Engineer: How does a helical minibinder grip a site where aromatic rings mix with histidines, threonines and arginines? The target is RNA 2',3'-cyclic phosphodiesterase from Micromonosporaceae.

Target sequence: MRLFVAIYPPDDVRKDLWQRLGPGRQGLTAIEKWHVTLAFLGEVSEECRPALEEALARVTVPRGRELRLRGGGDFGGRVIWAGVEGELGDLNEAVRAAARGVGVSPDGRPYTPHLTVSYASDDAVRQALDGYAGPSWTLGEIALVRVEPDGAYTTLRTW

Starting binder: SKREKLKKKLEKKYKKKMKKVRKIEKKFIPILKELRKQYKEAVKNGDTEKAIETLQKIIAVSKKYQNAIEAELEEVDEYMQFLSQ

The predicted pose of the binder on its target:
Amino acid sequence: MRLFVAIYPPDDVRKDLWQRLGPGRQGLTAIEKWHVTLAFLGEVSEECRPALEEALARVTVPRGRELRLRGGGDFGGRVIWAGVEGELGDLNEAVRAAARGVGVSPDGRPYTPHLTVSYASDDAVRQALDGYAGPSWTLGEIALVRVEPDGAYTTLRTW
Amino acid sequence: SKREKLKKKLEKKYKKKMKKVRKIEKKFIPILKELRKQYKEAVKNGDTEKAIETLQKIIAVSKKYQNAIEAELEEVDEYMQFLSQ
């Protein structure tokens, strides 16, 4: 199974960004899939899943912490994203440590919190994120998500 | 160095991922090209029902294509971040 751990901003937060980028704009990632990745776990066996879920259940989620989508950036001109204001580095490390504790070795350092809105080079989308400041929300749940073979995302569990 | 070993590992993973992306492109791009051709032909012939039906197919296939690309590129964000340092 291909798995990752993420935060899903509430509907009103995602709708605000969607309105900023222009409703009906072509090439945006689907709003229902918009998320902030905490850790990409890669291929995880079904045998490992129960231990991984137990370890994630022990992660202290800093509930109530204020977050907002702010500004934007890109990775290599291809991955265009909205930035995240609010501390997520500690939660990223805690999730990664939980995964390592059960033999799952997540890739990726350093951590830049972001919400990807496009995988296509698009100057208009990138520029629309300049000066963006979305509504705040409070950190609630983290989600363990499976990437289905057809590309859909299935939430397996939340905490 | 330890950093150079990690860079080489991530470059290899990125190339393998982009190979999968190329396979998805090869699957979907000809389908979309043919559908767009059929759409233009229906419009030229004044066949409004066919034009609407074909446009709906273009939208549906484009969504499947985008989903498949996004699923492969989900992990690439972290590779690109590290490799661009």
């Amino acid at each position: 199974m291909r798995l990752f751990v993420a935060i899903y901003p509430p509907d009103d937060v995602r709708k605000d960004l969607w309105q900023r980028l222009g409703p009906g704009r072509q090439g945006l990632t689907a709003i229902e899939k918009w998320h902030v990745t905490l850790a990409f776990l890669g291929e995880v066996s079904e045998e490992c899943r129960p231990a991984l879920e137990e370890a994630l259940a022990r992660v202290t989620v800093p509930r109530g912490r204020e977050l907002r989508l702010r500004g934007g950036g890109d990775f290599g001109g291809r991955v265009i994203w909205a930035g995240v204001e609010g501390e997520l580095g500690d939660l990223n490390e805690a999730v990664r440590a939980a995964a390592r504790g059960v033999g799952v070795s997540p890739d990726g350092r350093p951590y830049t919190p972001h919400l990807t809105v496009s995988y296509a080079s698009d100057d208009a989308v990138r520029q629309a994120l300049d000066g963006y400041a979305g509504p705040s929300w409070t950190l609630g749940e983290i989600a363990l998500v499976r990437v289905e073979p057809d590309g859909a995302y299935t939430t397996l569990r939340t905490w | 160095s330890k950093r150079e070993k990690l860079k080489k590992k991530l470059e290899k993973k990125y190339k393998k991922k982009m190979k999968k992306v190329r396979k998805i492109e090869k699957k979907f791009i000809p389908i979309l090209k043919e559908l767009r051709k059929q759409y233009k032909e229906a419009v030229k012939n004044g066949d409004t029902e066919k034009a609407i039906e074909t446009l709906q197919k273009i939208i549906a296939v484009s969504k499947k294509y985008q989903n498949a690309i996004e699923a492969e590129l989900e992990e690439v964000d972290e590779y690109m971040q590290f490799l661009s340092q």

Analyst: It has to pair polar groups while covering nonpolar surface, here mainly with its second helix. All structures and changes in binding are predicted, not measured. Each binder mutant is compared with the incumbent, the best design so far.

Engineer: What does V21I do in the first helix?

Analyst: It is expected to hurt. Valine only grazes target R78, and the mutant has no reliable pose, so the contacts leave the loss unexplained.

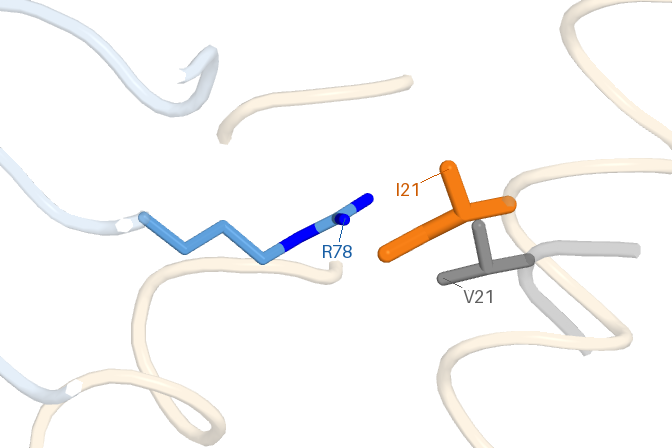
V21I beside target R78, with the old side chain gray, the new one orange and target residues blue. Only one of the repeated predictions is pictured each time, with dashes for its possible hydrogen bonds; a bond that most other predictions lack is treated as absent in the text.

Engineer: And E74T, in the second helix?

Analyst: The score is about level, so the incumbent stays. Threonine keeps the packing against target F4 and F40 and the hydrogen bond to Y153, but loses those to H35 and T37. Those bonds may barely repay the cost of stripping water from glutamate.

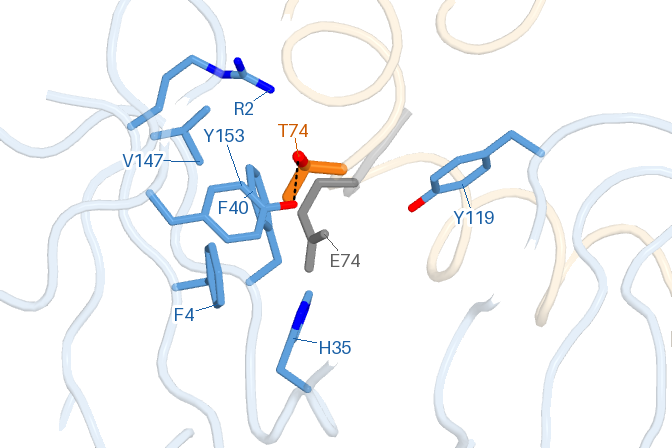
E74T among target F4, H35, F40 and Y153.

Engineer: What about E75M?

Analyst: The calculation disfavors it. Glutamate forms a salt bridge with target R2 and rests against F40. The mutant cannot be placed confidently, but losing the charge pair is a plausible cause.

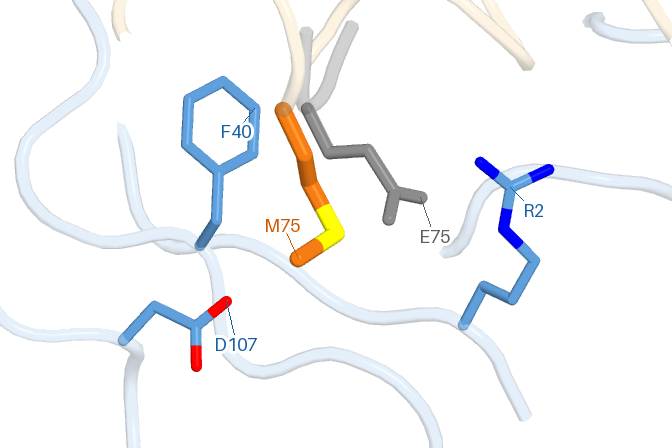
E75M with target R2, F40 and D107.

Engineer: How does E70H fare?

Analyst: It is inferior by the score. Glutamate lies against target T29 and Y119 and pairs with K33. A mostly neutral histidine would probably forfeit that attraction, though its pose is uncertain.

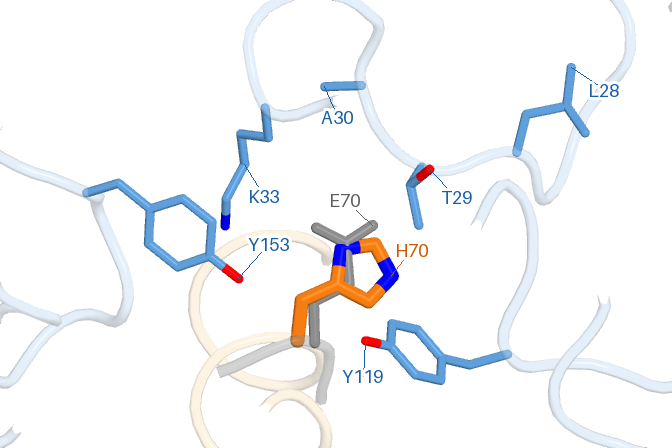
E70H near target T29, K33 and Y119.

Engineer: What happens with E78N?

Analyst: It is expected to reduce affinity. Glutamate only brushes target F40 and D107, and no dependable pose emerges for the mutant. Negative charge may matter here, but these contacts do not show why.

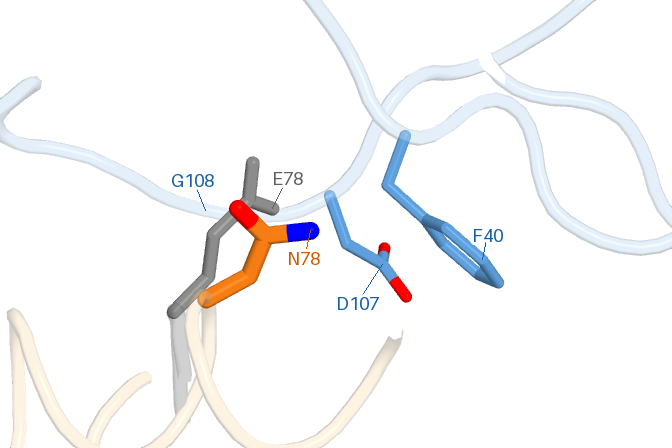
E78N with target F40, D107 and G108.

Engineer: And A71L?

Analyst: This mutation is expected to hurt. Alanine sits against target G151 while its backbone hydrogen-bonds to target R2. Leucine may be too bulky, although there is no trustworthy pose to confirm crowding.

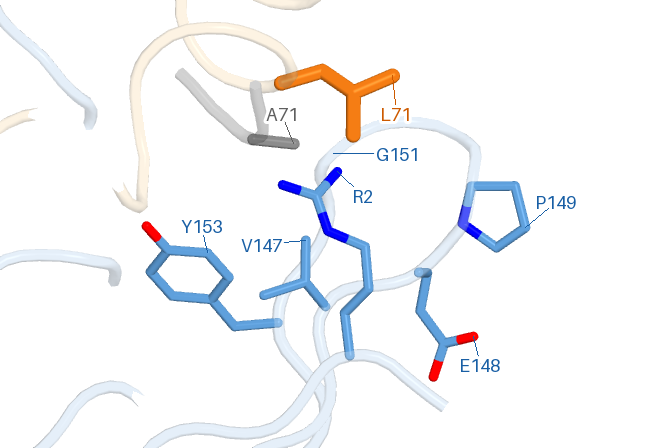
A71L near target R2, V147 and G151.

Engineer: What does D77V do?

Analyst: It scores about the same and is not kept. Aspartate hydrogen-bonds to target H114, T116 and Y119, whereas valine simply packs against target V79, H114 and Y119. Salt bridges also form and break elsewhere, so several changes may cancel.

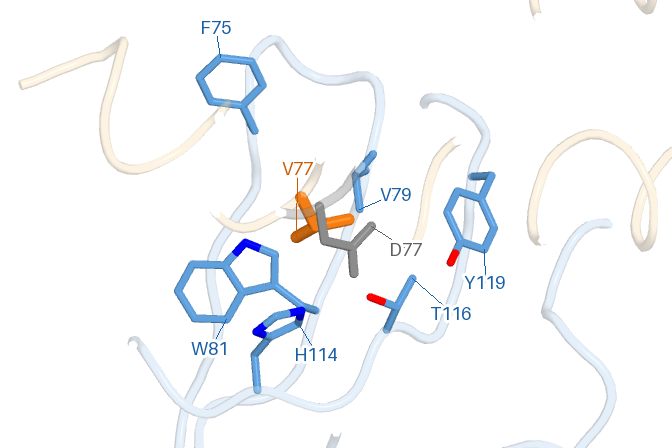
D77V among target V79, H114, T116 and Y119.

Engineer: And D77E, at the same position?

Analyst: The calculation favors it, making this mutant the incumbent. Glutamate preserves aspartate's hydrogen bonds and adds packing against target V79, suggesting that its extra reach suits the site. The binder also shifts, with its E25 pairing with target R78 while some other contacts lapse, so the benefit may not be purely local.

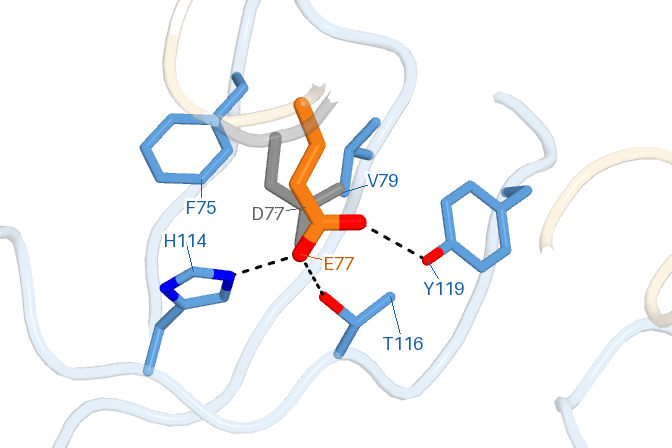
D77E among target F75, V79, H114, T116 and Y119.

Engineer: With that carried forward, what about E78A?

Analyst: It is far inferior by the score. In the shifted incumbent, binder E78 forms a salt bridge with target R109, hydrogen-bonds to the T112 backbone and touches F75 and H114. Alanine's side chain cannot make those polar interactions, a likely reason, though the mutant's placement is unresolved.

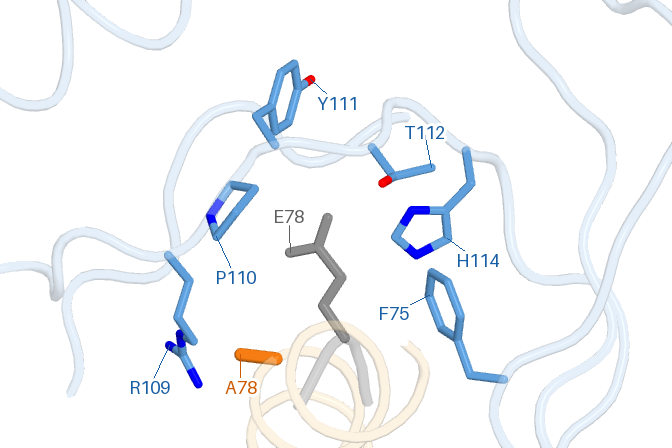
E78A with target F75, R109, T112 and H114.

Engineer: How does Q81E compare?

Analyst: Little change is expected, and glutamine stays. Both side chains lean on target F75, but glutamate drops the hydrogen bond to T112. A restored bond from binder Q66 to the target L28 backbone may compensate.

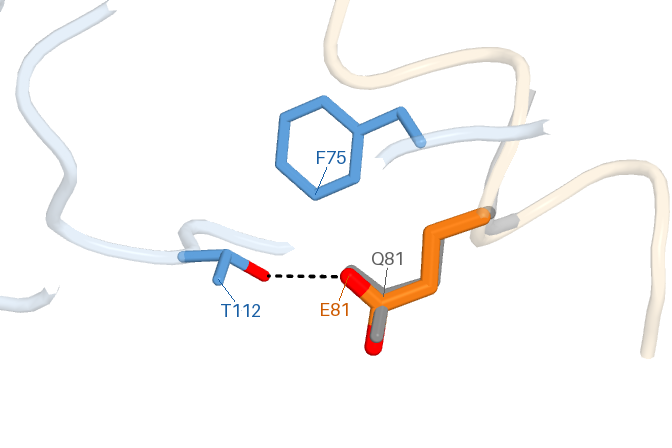
Q81E beside target F75 and T112.

Engineer: What about M80F?

Analyst: It is expected to enhance affinity and joins the incumbent. Methionine contacts target F75, G76 and V79; phenylalanine covers F75, R78 and V79. A rigid ring plausibly fits this largely nonpolar patch better. The pose moves too, pairing binder K63 with target E32 and separating binder E25 from target R78.

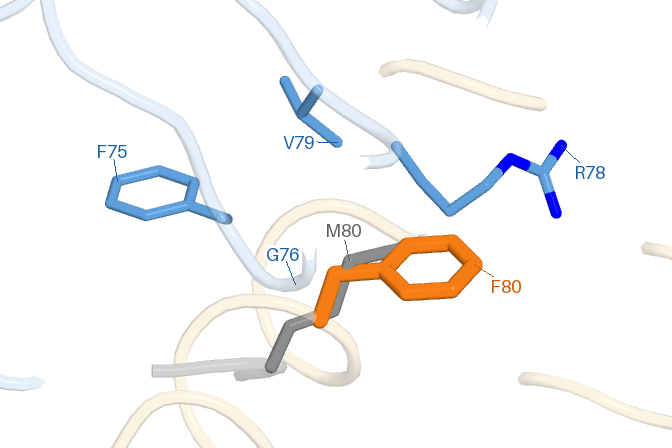
M80F with target F75, G76, R78 and V79.

Engineer: And L73I?

Analyst: The calculation strongly disfavors it. Both isomers touch target Y119, but the backbone of binder E74 loses its hydrogen bond to that tyrosine. Isoleucine branches closer to the backbone, which may disturb the helix or the ring's approach.

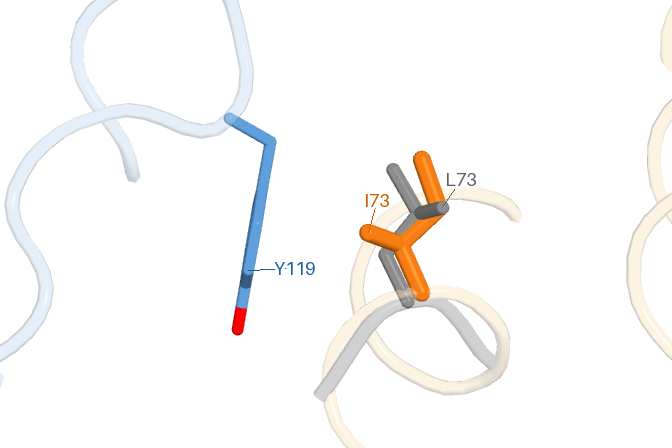
L73I beside target Y119.

Engineer: What does A68M change?

Analyst: Predicted affinity is essentially unchanged, so alanine remains. A backbone-to-backbone hydrogen bond with target D150 gives way to packing against the same residue, perhaps an even trade.

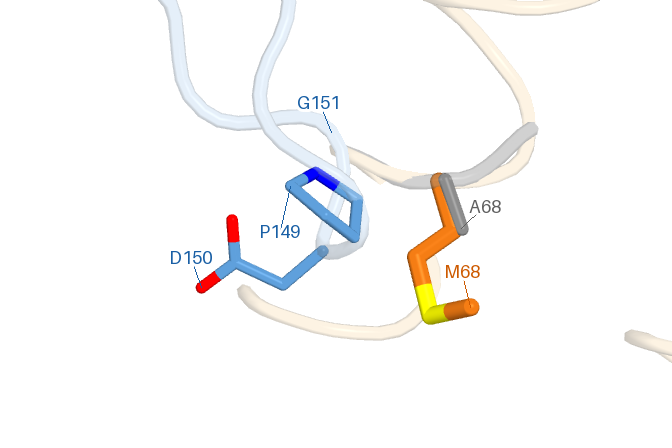
A68M near target P149, D150 and G151.

Engineer: How does E78D fare?

Analyst: It is superior by the score and becomes the incumbent. By now binder E78 presses against both target R109 and the like-charged D107. Aspartate keeps the R109 contact and no longer packs against D107, though it stays close. Shortening may ease repulsion while retaining the charge that asparagine and alanine lack.

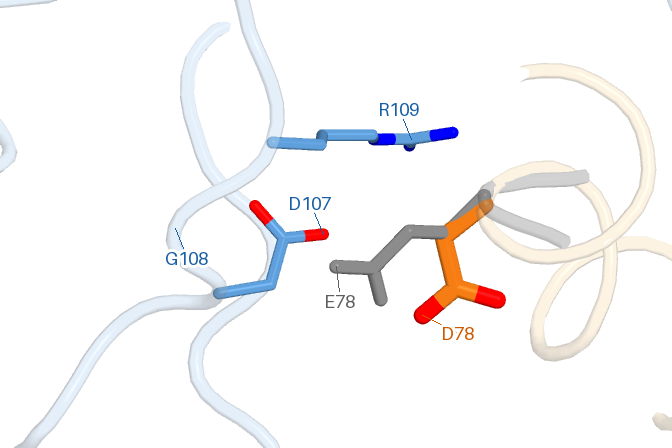
E78D with target D107, G108 and R109.

Engineer: And N67W?

Analyst: The calculation has no clear preference, so the incumbent stands. Asparagine hydrogen-bonds to target K33 and touches G151; tryptophan bonds to target E32 and lies against K33 and A152. Elsewhere, hydrogen bonds are both gained and lost, apparently without net benefit.

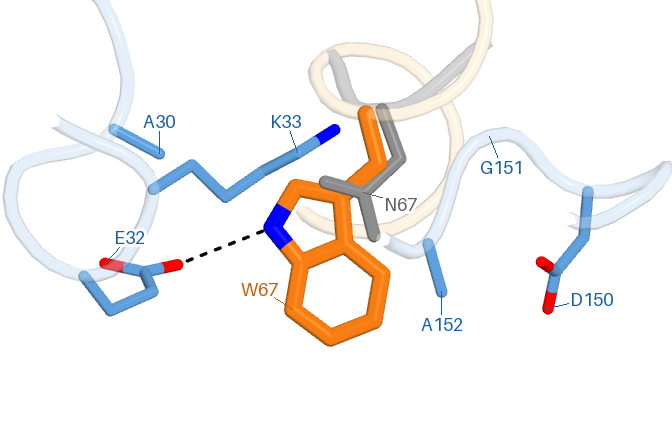
N67W among target E32, K33, G151 and A152.

Engineer: Which design ranks highest overall?

Analyst: The one combining D77E, E78D and M80F, which is far superior to the start by the score and has a confidently modelled interface.

Its sequence: SKREKLKKKLEKKYKKKMKKVRKIEKKFIPILKELRKQYKEAVKNGDTEKAIETLQKIIAVSKKYQNAIEAELEEVEDYFQFLSQ

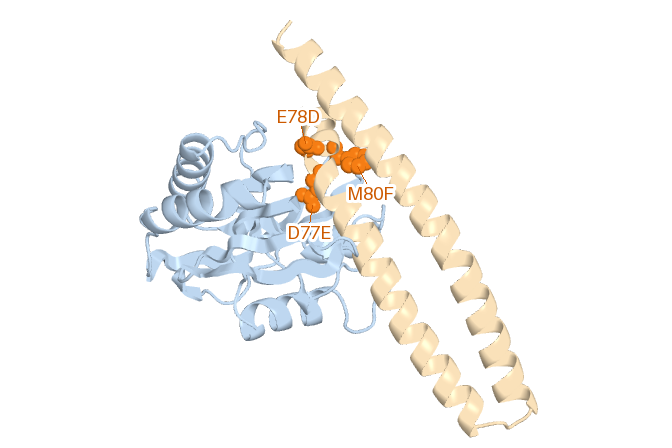
The whole final complex, with the target pale blue, the binder pale orange and side chains that differ from the start as orange spheres.

Engineer: What does this target want from a binder?

Analyst: The predictions favor a helix presenting acids of suitable length beside well-fitted nonpolar groups. They prefer glutamate at binder position 77, reaching target H114, T116 and Y119, and the shorter aspartate at 78, near target R109 and D107. They also favor keeping binder E75 against target R2, and binder E70 against target T29 and Y119.

For packing, they favor phenylalanine at binder position 80 on target F75, R78 and V79, leucine at 73 on target Y119, and a small alanine at 71 beside target G151. Binder positions 67, 68, 74 and 81 supply hydrogen bonds but tolerate the replacements tried, so a bond in the model is not necessarily essential.

The predictions argue against removing the acid at binder position 70, 75 or 78, adding bulk at 21 or 71, and branching near the backbone at 73.